# Mutating a minibinder against CsgC

The target is the curli assembly protein CsgC from Pusillimonas.

Target sequence: MNIDADIQVWLETAQRTQPQIIVPYVKSSTETTLKYVVEAHRSAAQGNSRLRQGGTIHLTADQATALGTLALTRSAQDTCEVTLTLRSADNTERKFQLPCPGFTPET

Starting binder, a 76-residue minibinder: EEELTVIPKNYEEAQKLLEKLSKKFKLNFVDLPPDADFLEIVEDFPDKKGNSVRITLDILKLGKKYIFFFKYIKKN

Folding the sequences together gives this model.
């Protein structure tokens, strides 16, 4: 028997030009309700950005669910990372760190 | 240093305010999902004169209302 619900997280690019639009997704193998925090950190020579948002989300088994939308102004040599923190009802916490997807320089 | 506290009437007014602030100050942003409990944006950048600027926007959901705390901080 495969044991626990597997949780998959990933980022999809809705717009590759500036601002880059990134959508975090989560999918669970079982129906569940989670508390979540999406964090984005982008550092570049011209400035730094930190974003956080969170709430409660109900996941239908095997259905990808969006966790909001990130709009980021990117530059060629920035560092950019998204962290997704998921907390189940029993207070088990899972963290996923994902590099931001590639973008199209300048528009 | 400038500070602003605003309590939009409802979700639609909150979304409009977030979009207005994001556009005016060119913030990176996250959509405000209806079920979100909070949103925090911190931007550090130089202004057009080269001064260091920090913008913070905190949005909290309290019951059915949203409270926006906006700060624009320019370093000497």

All structures and binding outcomes here are computed predictions, and none is an experimental measurement.

## 1. F29V + L39H + E40K

Binder F29 shares a backbone hydrogen bond with target A71, L39 grazes target R52 and Q53, and E40 forms a salt bridge with R52. How does this candidate compare with the start?

It ranks lower and is set aside. H39 gains a hydrogen bond to Q53, but V29 loses the bond to A71 and K40 keeps only a backbone link to R52. Replacing an acid with a base beside arginine plausibly contributes.

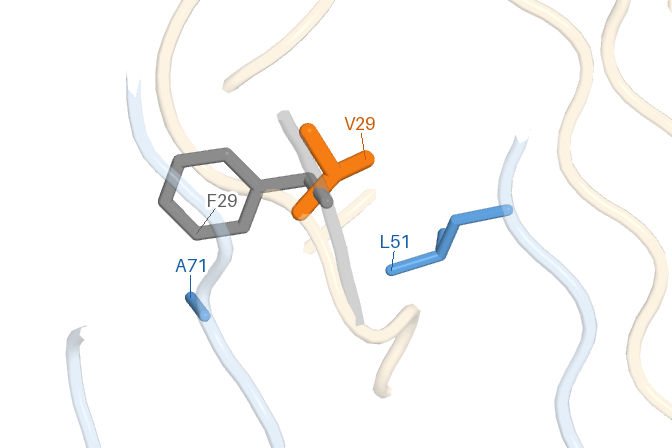
F29V near target L51 and A71, with the old side chain gray, the new one orange and target residues blue. In every panel, a dashed line is a polar contact in that particular model; the text follows the consensus of the predictions, so the two can differ.

## 2. D31T + P33L

In the binder's loop, D31 hydrogen-bonds to target T69 and P33 rests against target Q53. What follows from changing both?

Predicted affinity increases, and this becomes the working design. T31 bonds to the backbone of T69, while L33 reaches target Y36, L67 and G68. Both backbones now hydrogen-bond to Q53, which proline, lacking an amide hydrogen, cannot do as a donor. Better loop anchoring probably explains the gain.

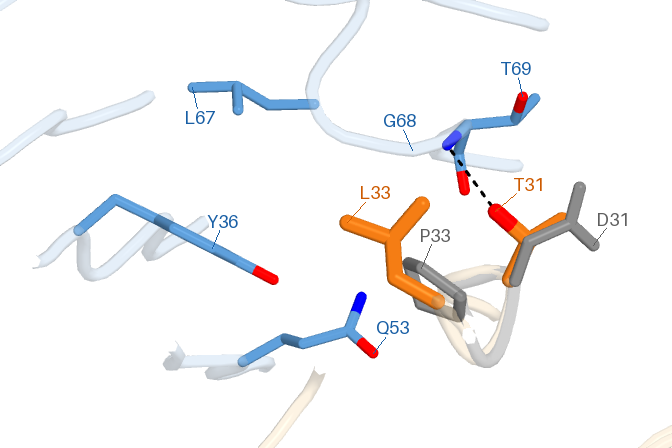
P33L and D31T with target Y36, Q53, L67, G68 and T69.

## 3. N28D + D44P

Binder N28 hydrogen-bonds to target S49 and T73, and strand residue D44 pairs its backbone with target N48. How does the candidate fare?

It ranks far lower and is dropped. D28 adds a salt bridge to target R42, but P44 merely leans on N48, and neighboring E43 loses its hydrogen bond to S49. Proline likely disrupts the strand pairing.

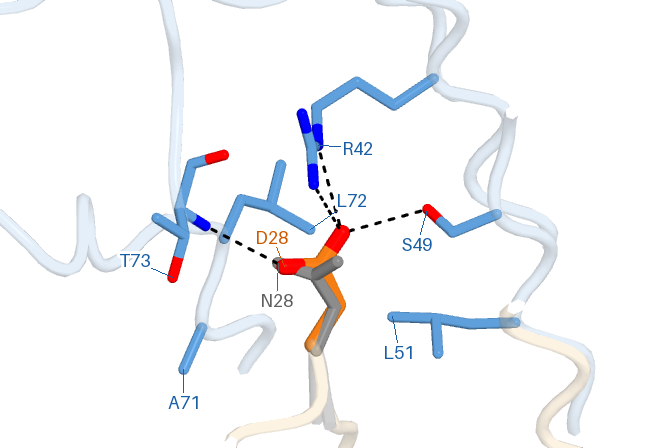
N28D with target R42, S49, L51, A71, L72 and T73.

## 4. F38L + V42K + E43R

Along the binder's strand, F38 covers target V37 and R52 through G54, V42 pairs with target R50, and E43 hydrogen-bonds to target S49. What do these mutations do?

They are predicted to destabilize the complex greatly and are discarded. L38 keeps only its backbone bond to G54, K42 brings positive charge near R50, and R43 hardly reaches S49. Lost packing and repulsion could both matter.

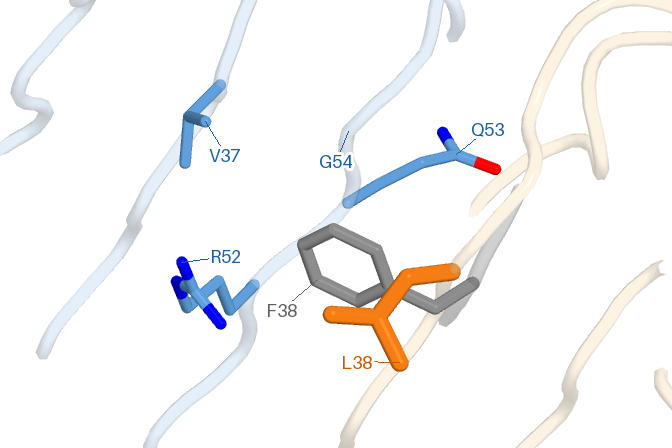
F38L with target V37, R52, Q53 and G54.

## 5. L33F + F38L + E43M

Binder L33 contacts target Y36, Q53, L67 and G68, F38 lies over target V37 and R52 through G54, and E43 bonds to target S49. How does this hydrophobic set compare?

Predicted affinity decreases sharply, so the working design stays. F33 loses Y36 and Q53, L38 again sheds phenylalanine's packing, and M43 only skims S49. Binder N28 also loses its hydrogen bonds. Shape seems to matter more than hydrophobicity alone, though no mutation is isolated.

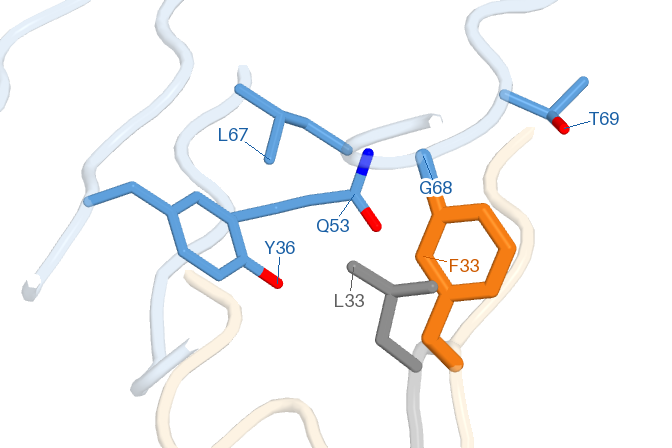
L33F with target Y36, Q53, L67, G68 and T69.

## 6. N28D + T31S + D35N

In the binder's loop, N28 bonds to target S49 and T73, T31 to target Q53 and T69, and D35 to target Y36. What is the effect of these conservative swaps?

The candidate ranks higher and becomes the working design. D28 adds the salt bridge to target R42, S31 preserves threonine's contacts, and N35 gains packing against Y36 and a backbone bond with target T56. Either addition could help, and the result points to D44P as the liability in candidate 3.

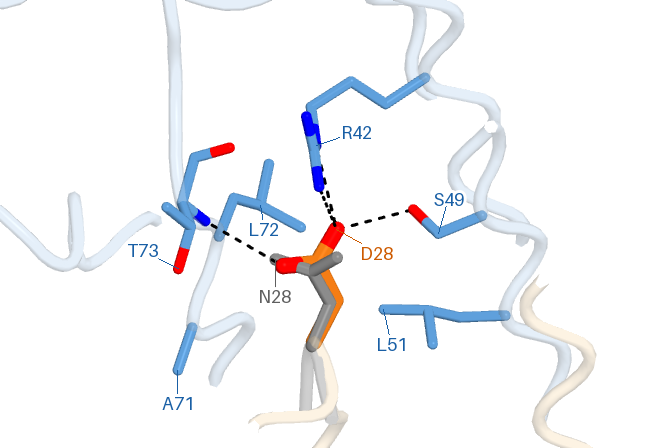
N28D with target R42, S49, L51, A71, L72 and T73.

## 7. Y11F + E43Q + P46K

Binder Y11 sits in a helix with no lasting target contact, E43 now just rests on target S49, and P46 touches target Q46. Does the ranking move?

It stays about level, and nothing is carried forward. F11 remains off the interface, Q43 still meets S49, and K46 only brushes Q46. The charge at 43 appears dispensable.

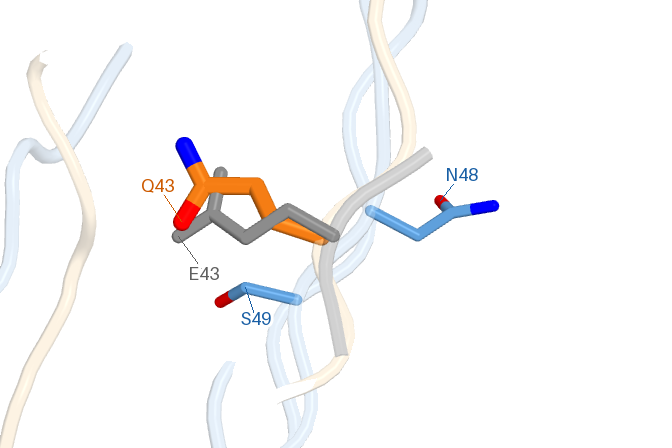
E43Q with target N48 and S49.

## 8. F29H + E43Q + D44G

Binder F29 pairs with target A71, E43 lies against target S49, and D44 has both a backbone bond to target N48 and a salt bridge to target R50. What happens when all three change?

Predicted affinity is essentially unchanged, as is the working design. H29 and Q43 keep the old contacts, while G44 gives up the salt bridge but retains the N48 bond. The backbone seems to be what counts at 44.

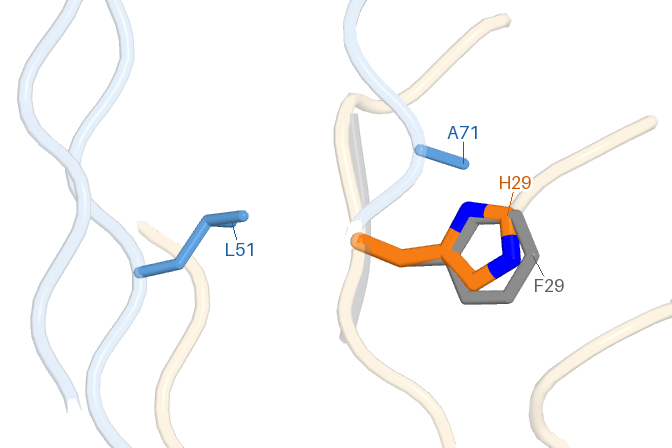
F29H with target L51 and A71.

## 9. L33A + E43N + P46D

Binder L33 spans target Y36, Q53, L67 and G68, E43 meets target S49, and P46 meets target Q46. Where does this candidate land?

It ranks about the same and is not adopted. A33 keeps only the backbone bond to Q53, and N43 and D46 make marginal contact. The lost packing costs unexpectedly little, suggesting that the backbone bond matters more at 33 than leucine's bulk.

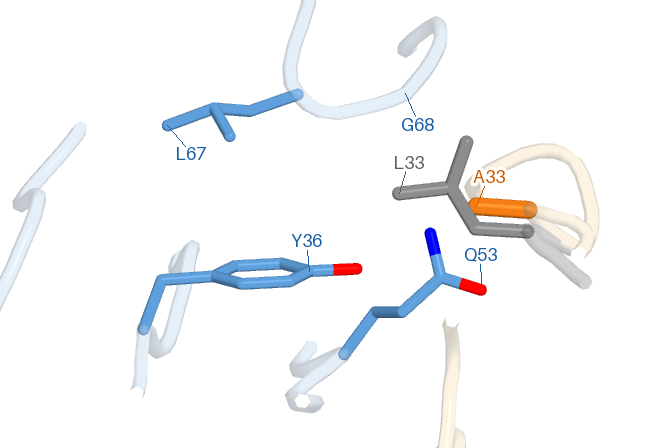
L33A with target Y36, Q53, L67 and G68.

## 10. F29H + V30P + E43Q

Binder F29 bonds to the backbone of target A71, V30 nestles against target L51 and L70, and E43 touches target S49. What does this combination do?

It is predicted to stabilize the complex and becomes the working design. H29 keeps the backbone bond, P30 and Q43 retain their predecessors' contacts, and binder S31 gains a hydrogen bond to target T69. The other two mutations appeared in neutral candidate 8, so V30P is the likeliest contributor, perhaps by stiffening the loop, although it is never tested alone.

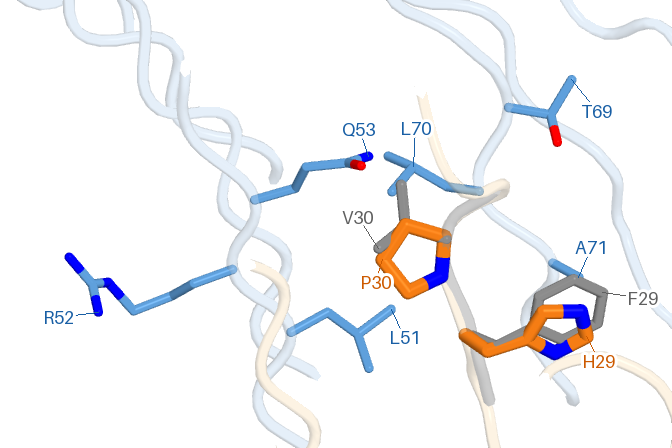
V30P and F29H with target L51, R52, Q53, T69, L70 and A71.

## 11. D28Y + D44S

Binder D28 forms a salt bridge with target R42 and hydrogen bonds with target S49 and T73, while D44 pairs with target N48. How do tyrosine and serine compare?

The candidate ranks much lower and is rejected. S44 preserves the backbone bond, but Y28 lies against the same partners without any of aspartate's polar bonds. Since 44 tolerates glycine, the loss probably comes from 28.

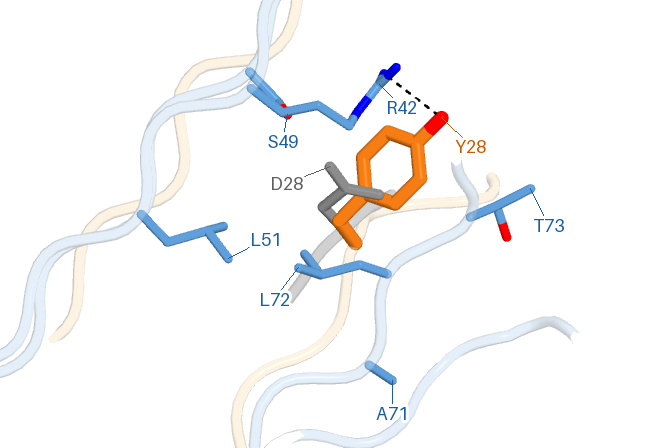
D28Y with target R42, S49, L51, A71, L72 and T73.

## 12. D44G + F45Y + P46K

At the end of the binder's strand, D44 pairs with target N48, F45 grazes target Q46 and G47, and P46 rests on Q46. What comes of rewriting this stretch?

The ranking holds roughly steady, and the working design remains. G44 keeps the backbone bond, while Y45 and K46 make only glancing contact. These side chains apparently contribute little.

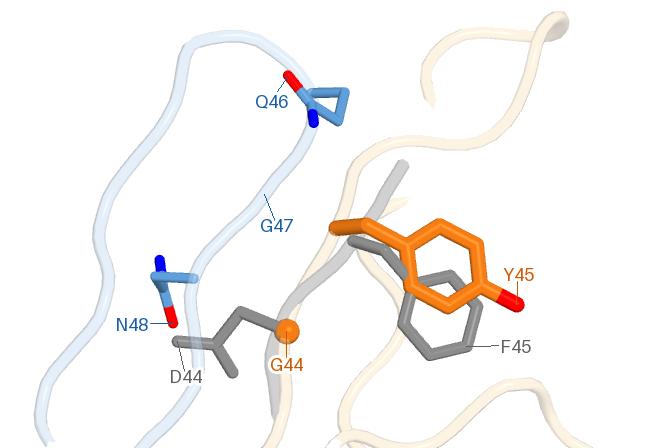
D44G and F45Y with target Q46, G47 and N48.

## 13. D28Q + N35D

Binder D28 links to target R42, S49 and T73, and N35 bonds to target Y36 and T56. What if the negative charge moves from 28 to 35?

Predicted affinity decreases steeply, and the candidate is dropped. Q28 still hydrogen-bonds to all its partners but cannot form a salt bridge, and D35 loses its bonds to Y36 and T56. Both ends of the loop may be loosened, and their effects cannot be separated.

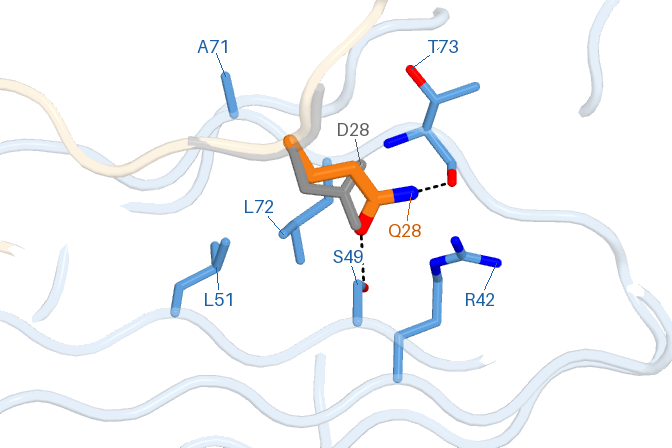
D28Q with target R42, S49, L51, A71, L72 and T73.

## 14. P30A + L33F + L39V

Binder P30 sits against target L51 and L70, L33 against target Y36, Q53, L67 and G68, and L39 against Q53. How does this reshaping turn out?

It is predicted to destabilize the complex markedly and is not kept. V39 still touches Q53, but A30 trades L70 for Q53, and F33 retains only G68. As in candidate 5, the backbone bond from 33 to Q53 disappears, suggesting that the ring displaces the loop. Losing proline may add to the cost.

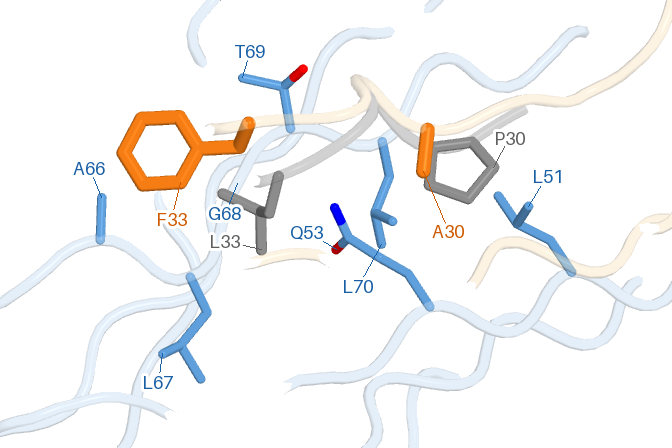
L33F and P30A with target L51, Q53, A66, L67, G68, T69 and L70.

## 15. D44G + F45Y

Binder D44 pairs with target N48, and F45 skims target Q46 and G47. What do these mutations do with P46 left in place?

Predicted affinity hardly shifts, and neither is retained. G44 and Y45 reproduce the old contacts, so tyrosine's hydroxyl seems to find no partner.

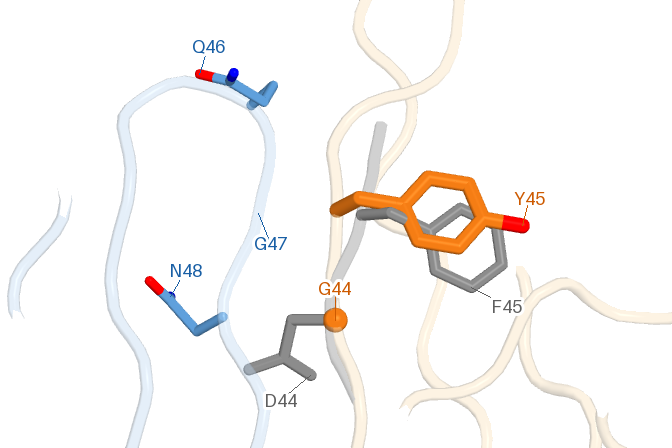
D44G and F45Y with target Q46, G47 and N48.

## 16. E12K + D44G + K61R

Binder E12, in a helix, and K61, in another strand, have no persistent target contacts, while D44 bonds to target N48. How does this candidate rank?

It is about even with the working design, which stays. K12 and R61 remain off the interface and G44 keeps its bond. Binder N35 loses its link to target T56 without evident cost, so that bond may be secondary.

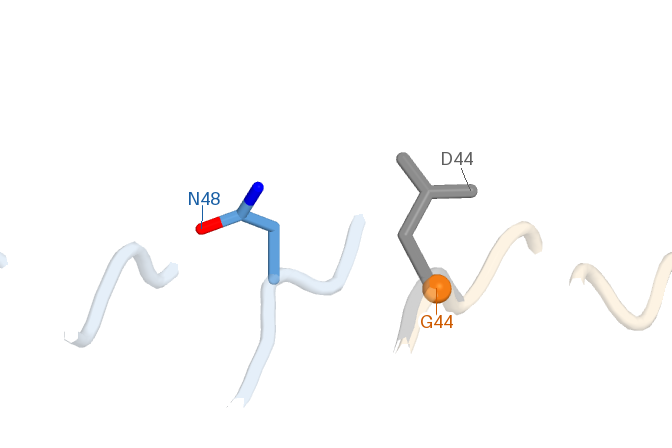
D44G with target N48.

## 17. K26G + D44G + Y72K

Binder loop residue K26 and strand residue Y72 make no stable contact with the target, and D44 pairs with target N48. What effect do the replacements have?

The complex is predicted to be about as stable as before, and the working design stands. G26 and K72 gain no partners and G44 holds the pairing, which likely explains the indifference.

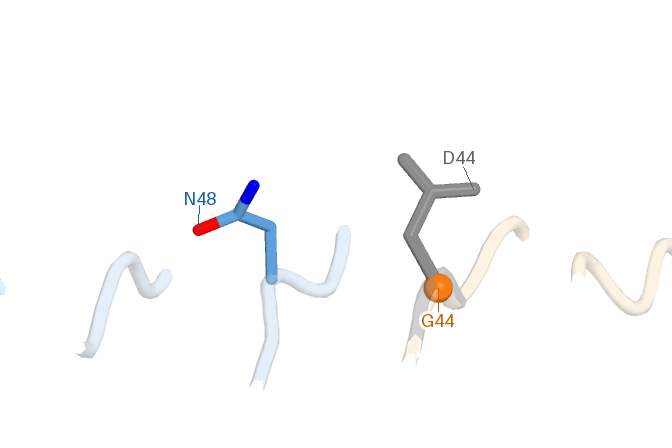
D44G with target N48.

## 18. D44G + P46K

Binder D44 shares a backbone bond with target N48, and P46 leans on target Q46. How does this pair perform without F45Y?

The ranking is again similar, and the mutations are left behind. G44 keeps the bond and K46 scarcely meets Q46, consistent with a permissive edge of the interface.

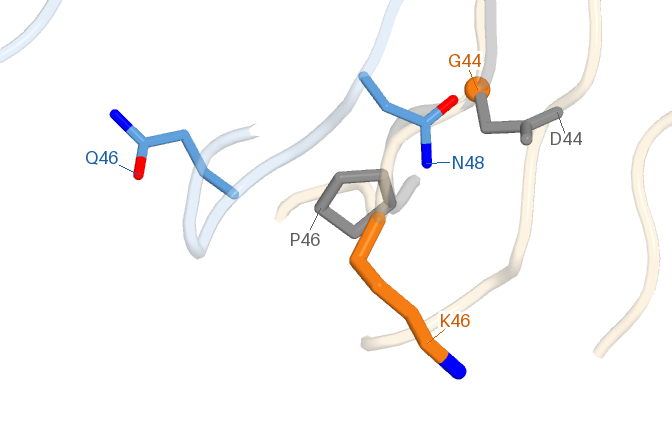
D44G and P46K with target Q46 and N48.

## 19. D28N + E40L

Binder D28 and E40 form salt bridges with target R42 and R52, respectively. What happens with neutral residues at both?

Predicted affinity decreases, and the working design is retained. N28 keeps its hydrogen bonds to target S49 and T73, and L40 pairs with and lies against R52, but both salt bridges vanish. Lost charge pairing is the probable cause, with neither share isolated.

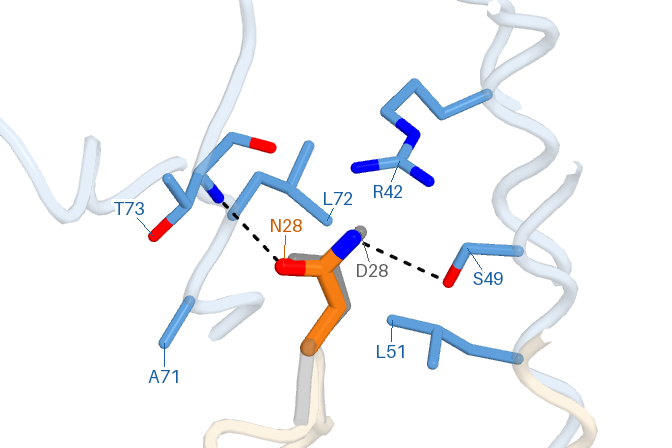
D28N with target R42, S49, L51, A71, L72 and T73.

## The final design

Candidate 10 is the best overall and ranks far higher than the start, with a confidently predicted interface. It carries N28D + F29H + V30P + D31S + P33L + D35N + E43Q.

Final sequence: EEELTVIPKNYEEAQKLLEKLSKKFKLDHPSLLPNADFLEIVQDFPDKKGNSVRITLDILKLGKKYIFFFKYIKKN

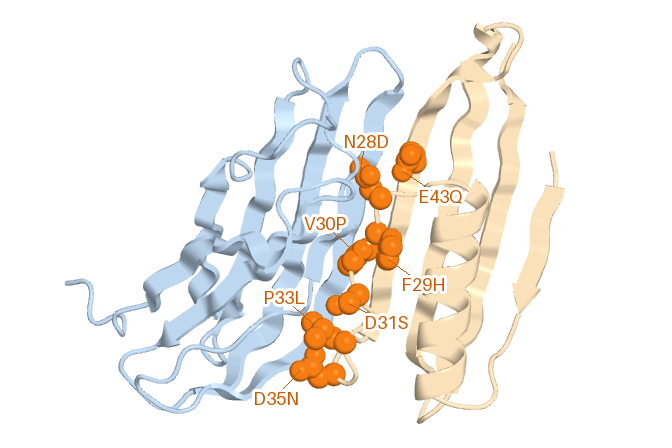
The whole final complex, with the target pale blue, the binder pale orange and side chains that differ from the start as orange spheres.

## What the target wants

The predictions favor a binder strand that pairs its backbone with target G54, R52, R50 and N48, using positions 37, 38, 40, 42 and 44. They favor phenylalanine at binder 38, over target V37 and R52 through G54, and acids facing the target's arginines: aspartate at 28 for R42 and glutamate at 40 for R52.

In the preceding binder loop, they favor backbone bonds from 29 to target A71 and from 31 to target T69, with histidine or phenylalanine at 29 and serine or threonine at 31. Proline at 30 suits target L51 and L70, and asparagine at 35 suits target Y36. Leucine or alanine at 33 preserves the backbone bond to target Q53. Binder positions 43 to 46 tolerate several side chains, provided that 44 can still pair.

The predictions disfavor proline at binder 44, phenylalanine at 33, leucine at 38, neutral replacements at 28, and lysine at 40 or 42 beside the target's arginines. Each preference is inferred from mutations made in combination.